Engineer: The target is a ribosomal subunit interface protein from Alphaproteobacteria, possibly just one domain of it: MQVILHNHDAVHGFESAQEFAEDVLGRALKGKSDKLTRVEIWISDENSHKGGADDKRCSMEAHPKGRKPVGVKNFAADIPAAIRGAATKLSHALEHELRK

The starting minibinder has 93 residues: NLLREFIEALLNFMNGKSTLKSLKKILKLFKEKDKKARFIAELALAAIEEFEEEEEEEEEEEEEEEERKRRRRRKRLERILKKALKDLLKIAQ

The predicted pose of the binder on its target:
């Protein structure tokens, strides 16, 4: 399972974000990763101008072998939390999809 | 400088010579004082905090299995901290 981080808005911290995301997904998708070719990840700040709560976004798209992609989206107060929540949602969505 | 302090603290942690206290202090200073390093520090601090929470949740299990779990948690944290160092070195150029 390949993890691909798309991060146009974060000039600094790509290696850190990649490793953090790989760790979170490796644990969240244990037992499912062999059924995936890749997971694509997007991180962005949706509401930084007004400073709203839960203004950090993480989107993830899993690509199961021989099946259509599964996508999720999560908002949180910080990027680590946004990533963890997205990974949890992705695990649940894949559990449902892979049992069909 | 703060980057040199981070390198020393990371090496001491990896060699078993210190706890995470120094690393957390240095990362908090990065997060507060350096806009370019804020994101890097946020990720590293989150990883340290999760590691500490997992260590506190230790259960009564066979000693050998607990030791294997501790080694895995520590190696995961070390990988994340090494990537933080890589990113910090890039912004120091």
């Amino acid at each position: 399972m390949q993890v691909i981080l798309h991060n146009h808005d974060a000039v600094h911290g790509f290696e850190s974000a990649q490793e953090f995301a790989e760790d979170v997904l490796g644990r969240a998708l244990k037992g499912k990763s062999d059924k995936l070719t890749r997971v694509e990840i997007w991180i962005s700040d949706e509401n930084s101008h007004k400073g709203g709560a839960d203004d950090k976004r993480c989107s993830m798209e899993a690509h199961p072998k021989g099946r259509k992609p599964v996508g999720v989206k999560n908002f949180a107060a910080d990027i680590p939390a946004a990533i963890r929540g997205a990974a949890t949602k992705l695990s649940h969505a894949l559990e449902h999809e892979l049992r069909k | 400088n703060l980057l040199r302090e981070f390198i020393e603290a990371l090496l001491n942690f990896m060699n078993g010579k210190s706890t995470l206290k120094s690393l957390k202090k240095i990362l908090k200073l990065f997060k507060e004082k350096d806009k370019k390093a804020r994101f890097i520090a946020e990720l590293a601090l989150a990883a340290i905090e999760e590691f500490e929470e997992e260590e506190e949740e230790e259960e009564e299990e066979e000693e050998e299995e607990e030791e294997r779990k501790r080694r895995r948690r520590r190696k995961r944290l070390e990988r994340i901290l090494k990537k933080a160092l890589k990113d910090l070195l890039k912004i120091a150029q």

Where do they meet?

Analyst: Binder helices 3 and 4 lie against the target's loop around His12 and Gly13, its helix from Glu15 to Arg27, and a second helix carrying Ile79, Pro80 and Arg84. Every structure and outcome here is a prediction from modelled interfaces, not a measurement.

Engineer: Each trial mutates the best binder so far, the parent. If it acquires glutamate 50 to valine and arginine 79 to glutamine, which way would binding move?

Analyst: Downward, in the prediction. On helix 3, Val50 rests against target Arg27 and Arg84 but cannot form glutamate's salt bridges with them. On helix 4, Gln79 gives up the bridge to target Glu19. Either loss could be responsible.

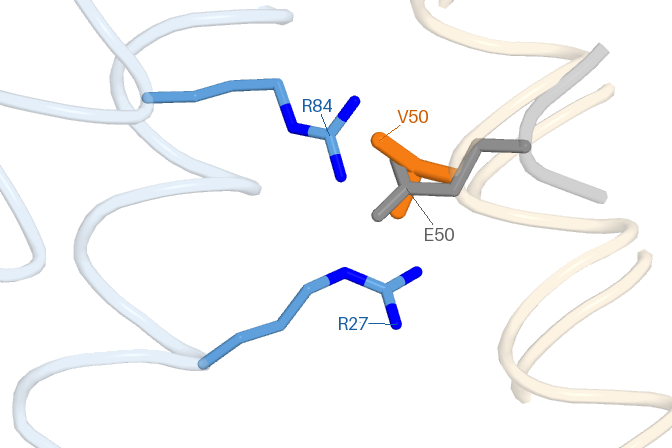
Glutamate 50 to valine beside target Arg27 and Arg84, with the old side chain gray, the new one orange and target residues blue. These views use one predicted model apiece and draw its polar contacts as dashes; some don't hold up in repeat predictions, and the text doesn't count them.

Engineer: Weaker or stronger: the binder with glutamate 42 to histidine, on helix 3?

Analyst: Much weaker, as modelled. Glu42 lies against target Pro80, near the like-charged Asp78. Histidine touches both, but binder Ala46 loses its backbone hydrogen bond to target Arg84, and binder Phe39 and Ile40 leave target Gly13. The helix may sit differently.

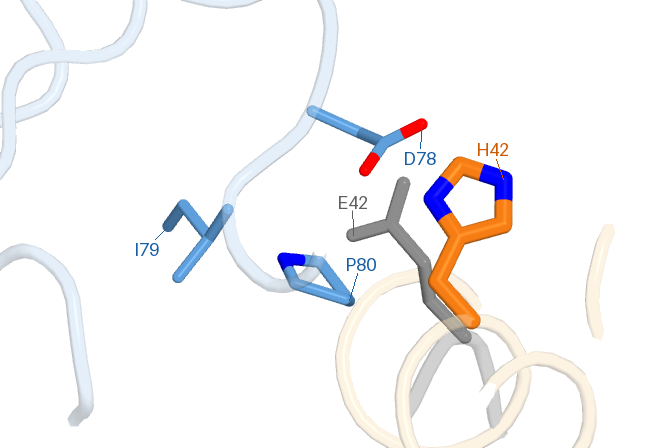
Glutamate 42 to histidine, with target Asp78, Ile79 and Pro80.

Engineer: In what direction, if any, would arginine 76 to tyrosine plus arginine 79 to glutamate move binding?

Analyst: Sharply downward, the prediction says. These helix 4 arginines pair with target Asp23 and Glu19. Tyr76 merely packs on Asp23, while Glu79 hardly reaches Glu19. This acidic face probably needs positive partners.

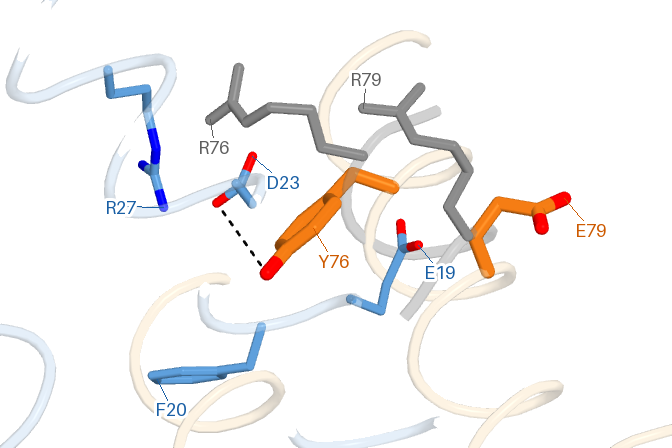
Arginine 76 to tyrosine and arginine 79 to glutamate, with target Glu19, Phe20, Asp23 and Arg27.

Engineer: Is the glutamate 42 to tyrosine variant a stronger binder?

Analyst: No, it's predicted to be far weaker. The ring only grazes target Pro80, where glutamate packs, and binder Phe39 and Ile40 again come away from target Gly13.

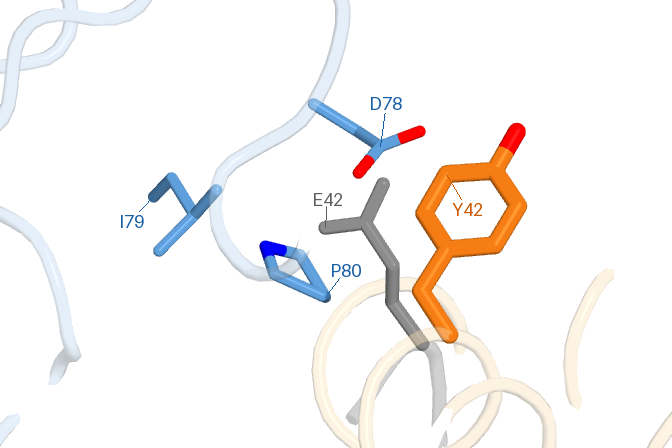
Glutamate 42 to tyrosine, with target Asp78, Ile79 and Pro80.

Engineer: I need a binder at least as good as the parent. Does glutamate 42 to arginine clear that bar?

Analyst: No, its computed binding falls short. Arginine could complement target Asp78, yet makes no salt bridge and scarcely meets Asp78 or Pro80. All three replacements shift the contacts with the target's loop, suggesting that fit matters more here than charge.

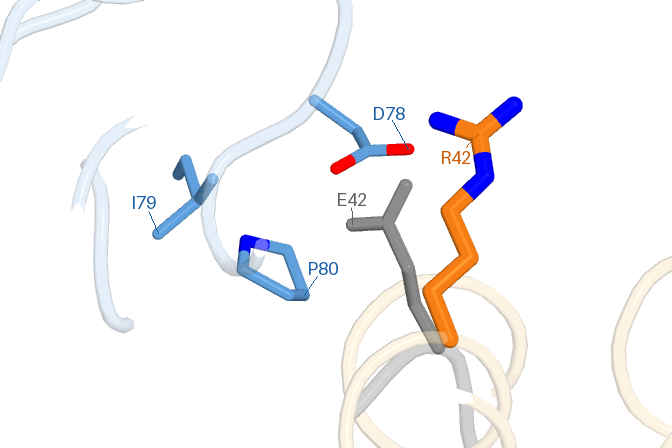
Glutamate 42 to arginine, with target Asp78, Ile79 and Pro80.

Engineer: Suppose the parent acquires alanine 46 to serine. Which way would binding go?

Analyst: Upward, in the model. This helix 3 residue keeps its packing on target Phe20 and Pro80 and its backbone hydrogen bond to Arg84. Serine adds another hydrogen bond to that arginine, and binder Glu50 now packs there too. A hydroxyl apparently adds a bond without crowding. This becomes the parent.

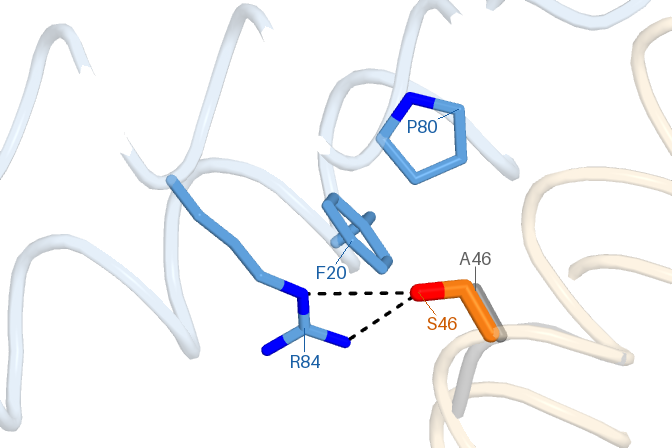
Alanine 46 to serine, with target Phe20, Pro80 and Arg84.

Engineer: Weaker or stronger with phenylalanine 39 to leucine and leucine 43 to phenylalanine?

Analyst: Stronger, by prediction. Phe43 keeps leucine's contacts with target Ser16, Ala17, Phe20 and Pro80 and extends to Ile79 and Ile83. The smaller Leu39 holds target Ala10 and Ile79 but releases Gly13 and Ala17. Binder Arg38 also gains a salt bridge to target Asp45. The swap plausibly fills the greasy groove between the target's helices better, though neither mutation can be credited alone. Both carry forward.

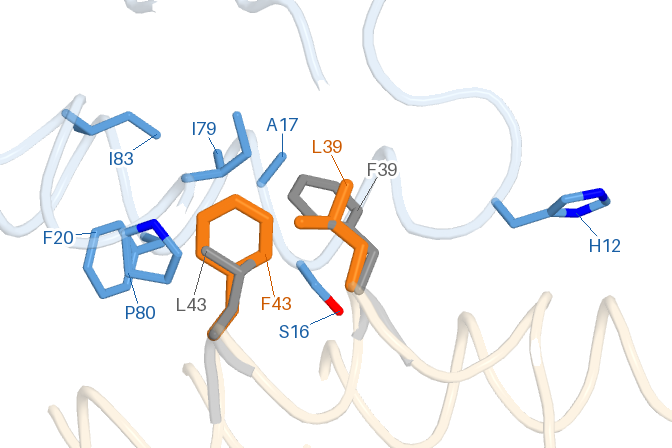
Leucine 43 to phenylalanine and phenylalanine 39 to leucine, with target His12, Ser16, Ala17, Phe20, Ile79, Pro80 and Ile83.

Engineer: Where would arginine 38 to histidine with isoleucine 40 to leucine take binding?

Analyst: Down, as computed. The shorter, mostly neutral His38 loses the bridge to target Asp45. Ile40 packs on target His12 and Gly13, whereas leucine only brushes Gly13 and Ser16. Both losses may count.

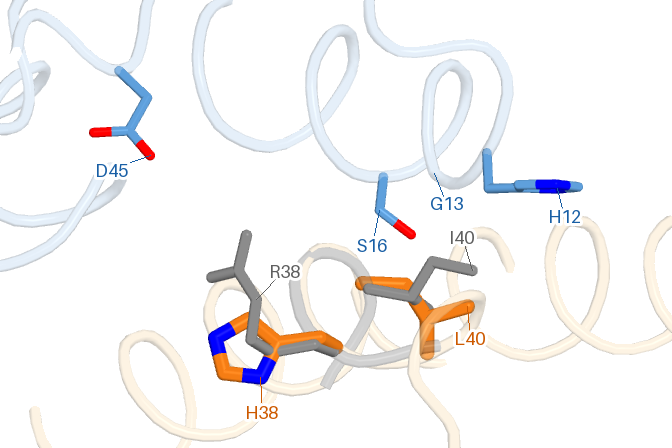
Isoleucine 40 to leucine and arginine 38 to histidine, with target His12, Gly13, Ser16 and Asp45.

Engineer: Does alanine 47 to glutamate plus glutamate 50 to aspartate make a stronger binder?

Analyst: No, a much weaker one in the model. Glu47 packs on target Phe20, which alanine hardly reaches, but brings negative charge near target Asp23. The shorter Asp50 still bridges to target Arg27 but no longer to Arg84. Repulsion and lost reach may add up.

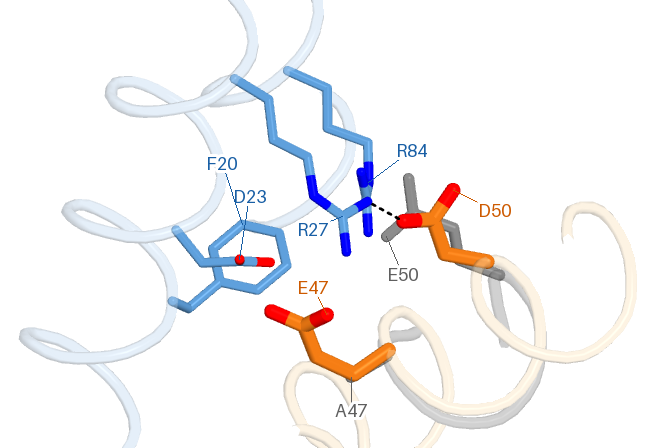
Glutamate 50 to aspartate and alanine 47 to glutamate, with target Phe20, Asp23, Arg27 and Arg84.

Engineer: Is glutamate 54 to isoleucine at least as good as the parent?

Analyst: Yes, it roughly matches it in predicted binding. The salt bridge to target Arg27 disappears, and isoleucine finds no lasting contact. That bridge may be dispensable because binder Glu50 also serves Arg27. The parent stays.

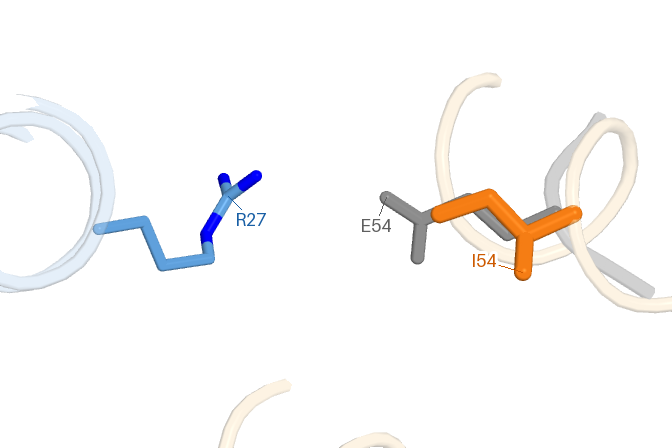
Glutamate 54 to isoleucine, with target Arg27.

Engineer: If the parent takes isoleucine 40 to phenylalanine and isoleucine 91 to leucine, which way does binding move?

Analyst: Steeply downward, the model suggests. Phe40 still packs on target His12 and Gly13, but Leu91, near the end of helix 4, loses His12. The loop may be sensitive to side-chain shape, though the contacts hardly explain so large a drop.

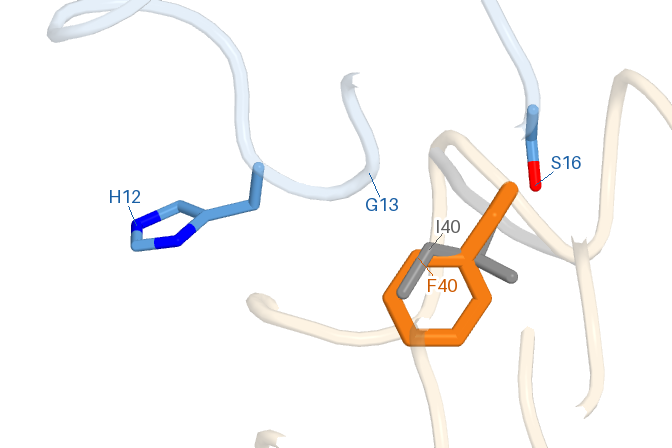
Isoleucine 40 to phenylalanine, with target His12, Gly13 and Ser16.

Engineer: Weaker or stronger with lysine 83 to tryptophan?

Analyst: Far weaker, by prediction. Tryptophan keeps the packing on target Glu15 and Glu19 and adds a hydrogen bond to Glu19. But lysine's salt bridge to Glu15 goes, as does the one from binder Lys86. A bulky neutral ring seems a poor substitute for charge here.

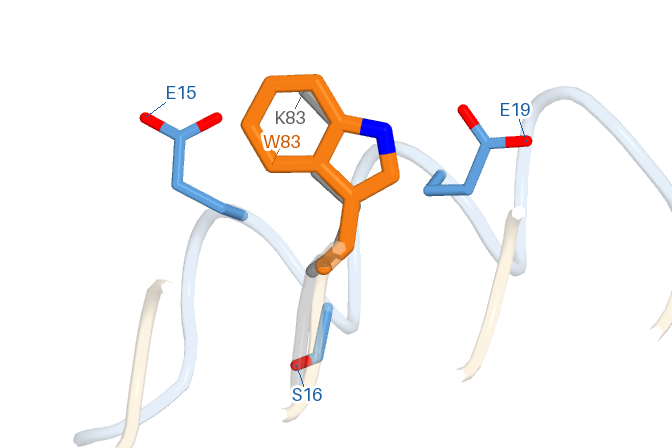
Lysine 83 to tryptophan, with target Glu15, Ser16 and Glu19.

Engineer: In what direction, if any, would glutamate 42 to aspartate and glutamate 50 to tyrosine move binding?

Analyst: Downward, as modelled. Asp42 retains the contact with target Pro80. Tyr50 packs on target Arg27 and Arg84 and hydrogen bonds to Arg27, but both salt bridges are gone. That is the likelier cause, though the pair leaves it open.

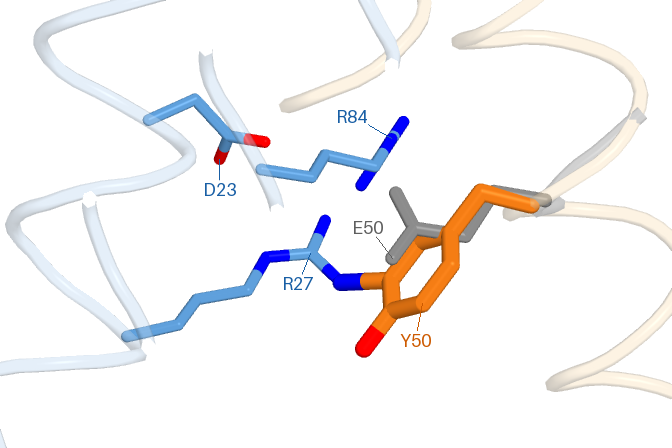
Glutamate 50 to tyrosine, with target Asp23, Arg27 and Arg84.

Engineer: Is the glutamate 54 to methionine variant a stronger binder?

Analyst: No, it's expected to bind about as well. Like isoleucine, methionine drops the bridge to target Arg27 and makes no stable contact, so this position appears tolerant. The parent is unchanged.

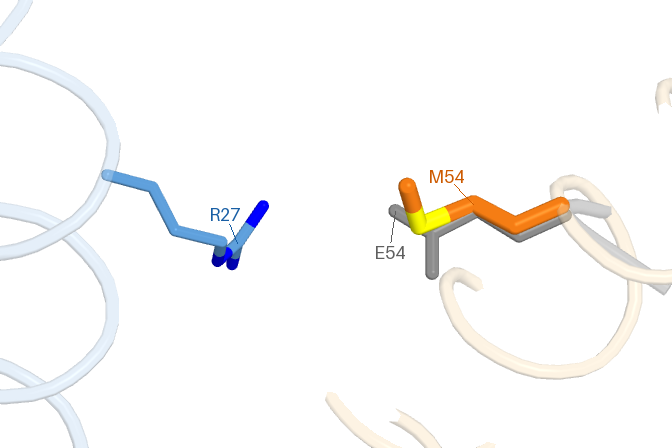
Glutamate 54 to methionine, with target Arg27.

Engineer: Does arginine 76 to leucine with lysine 86 to phenylalanine at least match the parent?

Analyst: No, its predicted binding falls short. Leu76 loses the salt bridge to target Asp23. Phe86 touches target Glu15 without pairing with its charge, and binder Lys90 loses its Glu15 bridge too. Greasy side chains seem ill suited to these acids.

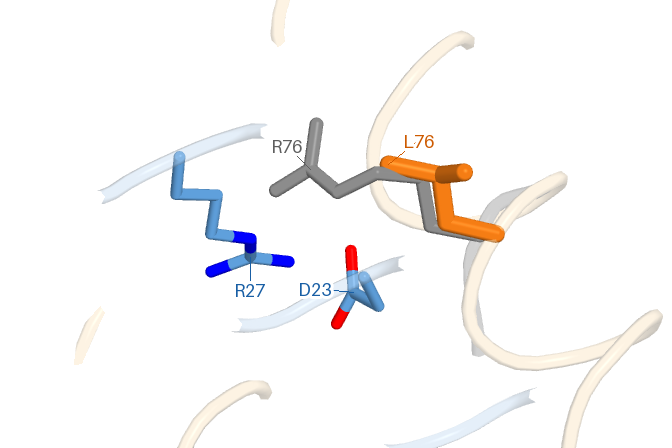
Arginine 76 to leucine, with target Asp23 and Arg27.

Engineer: Suppose the parent acquires glutamate 42 to isoleucine and arginine 79 to tyrosine. Which way then?

Analyst: Far downward, in the prediction. Ile42 still packs on target Pro80 and Tyr79 on target Glu19, but the Glu19 salt bridge is lost. Binder Arg38 also parts from target Asp45, and binder Lys36 and Ile40 from target His12, hinting at a shifted helix 3.

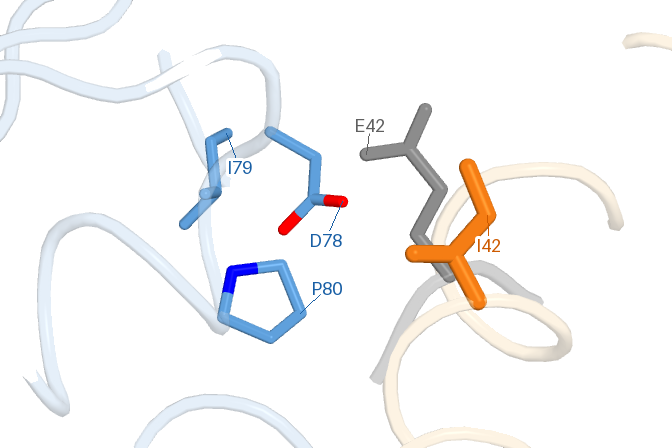
Glutamate 42 to isoleucine, with target Asp78, Ile79 and Pro80.

Engineer: Weaker or stronger with phenylalanine 43 to tyrosine and arginine 79 to valine?

Analyst: Much weaker, as computed. Tyr43 keeps phenylalanine's contacts but puts a hydroxyl into a largely nonpolar groove. Val79 loses target Glu19 altogether. Either could be costly.

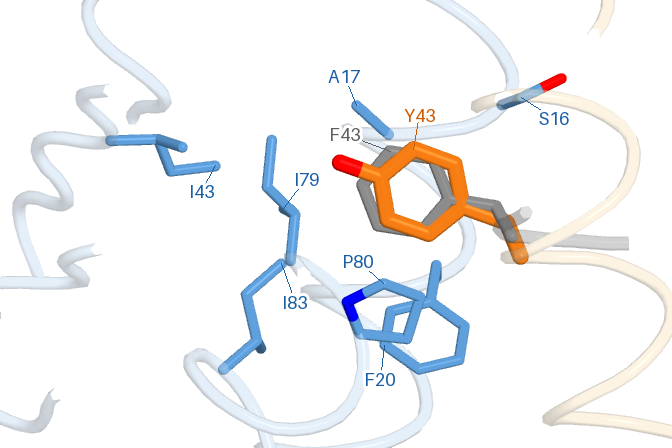
Phenylalanine 43 to tyrosine, with target Ser16, Ala17, Phe20, Ile43, Ile79, Pro80 and Ile83.

Engineer: Which way, if any, would isoleucine 40 to glutamine move binding?

Analyst: Sharply down, the model says. Glutamine trades target His12 and Gly13 for Phe14, which binder Asp87 and Ile91 now touch as well, while binder Phe43 loses target Ser16. The loop seems to settle differently without isoleucine's branched, nonpolar shape.

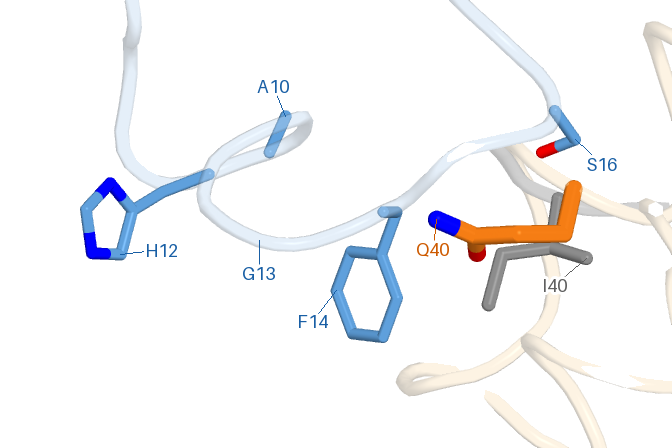
Isoleucine 40 to glutamine, with target Ala10, His12, Gly13, Phe14 and Ser16.

Engineer: Which design is best overall?

Analyst: The one with alanine 46 to serine, phenylalanine 39 to leucine and leucine 43 to phenylalanine. It is predicted to bind far better than the start, with a confidently modelled interface: NLLREFIEALLNFMNGKSTLKSLKKILKLFKEKDKKARLIAEFALSAIEEFEEEEEEEEEEEEEEEERKRRRRRKRLERILKKALKDLLKIAQ

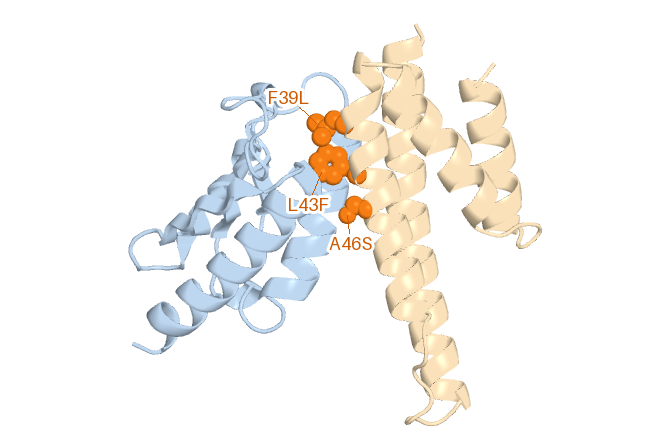
The final complex, with the target pale blue, the binder pale orange and side chains that differ from the start as orange spheres.

Engineer: So what does this target want from a binder?

Analyst: On binder helix 3, the predictions favor Phe43 paired with the smaller Leu39 in the groove around target Phe20 and Ile79, and a small hydrogen-bonding Ser46 beside target Arg84. They favor keeping Ile40 against the target's His12 loop, Glu42 against Pro80, and Glu50 reaching both Arg27 and Arg84. Position 54 tolerates losing its charge.

On helix 4, they favor positive side chains at 76, 79, 83 and 86, facing target Asp23, Glu19 and Glu15, though only Lys83 is changed on its own. Binder Asp87 hydrogen bonds to target Glu15 and Ser16, but no trial varies it.

They argue against trading those helix 4 salt bridges for neutral packing, putting rings or arginine at 42, making 40 polar and, less certainly, adding an acid near target Asp23.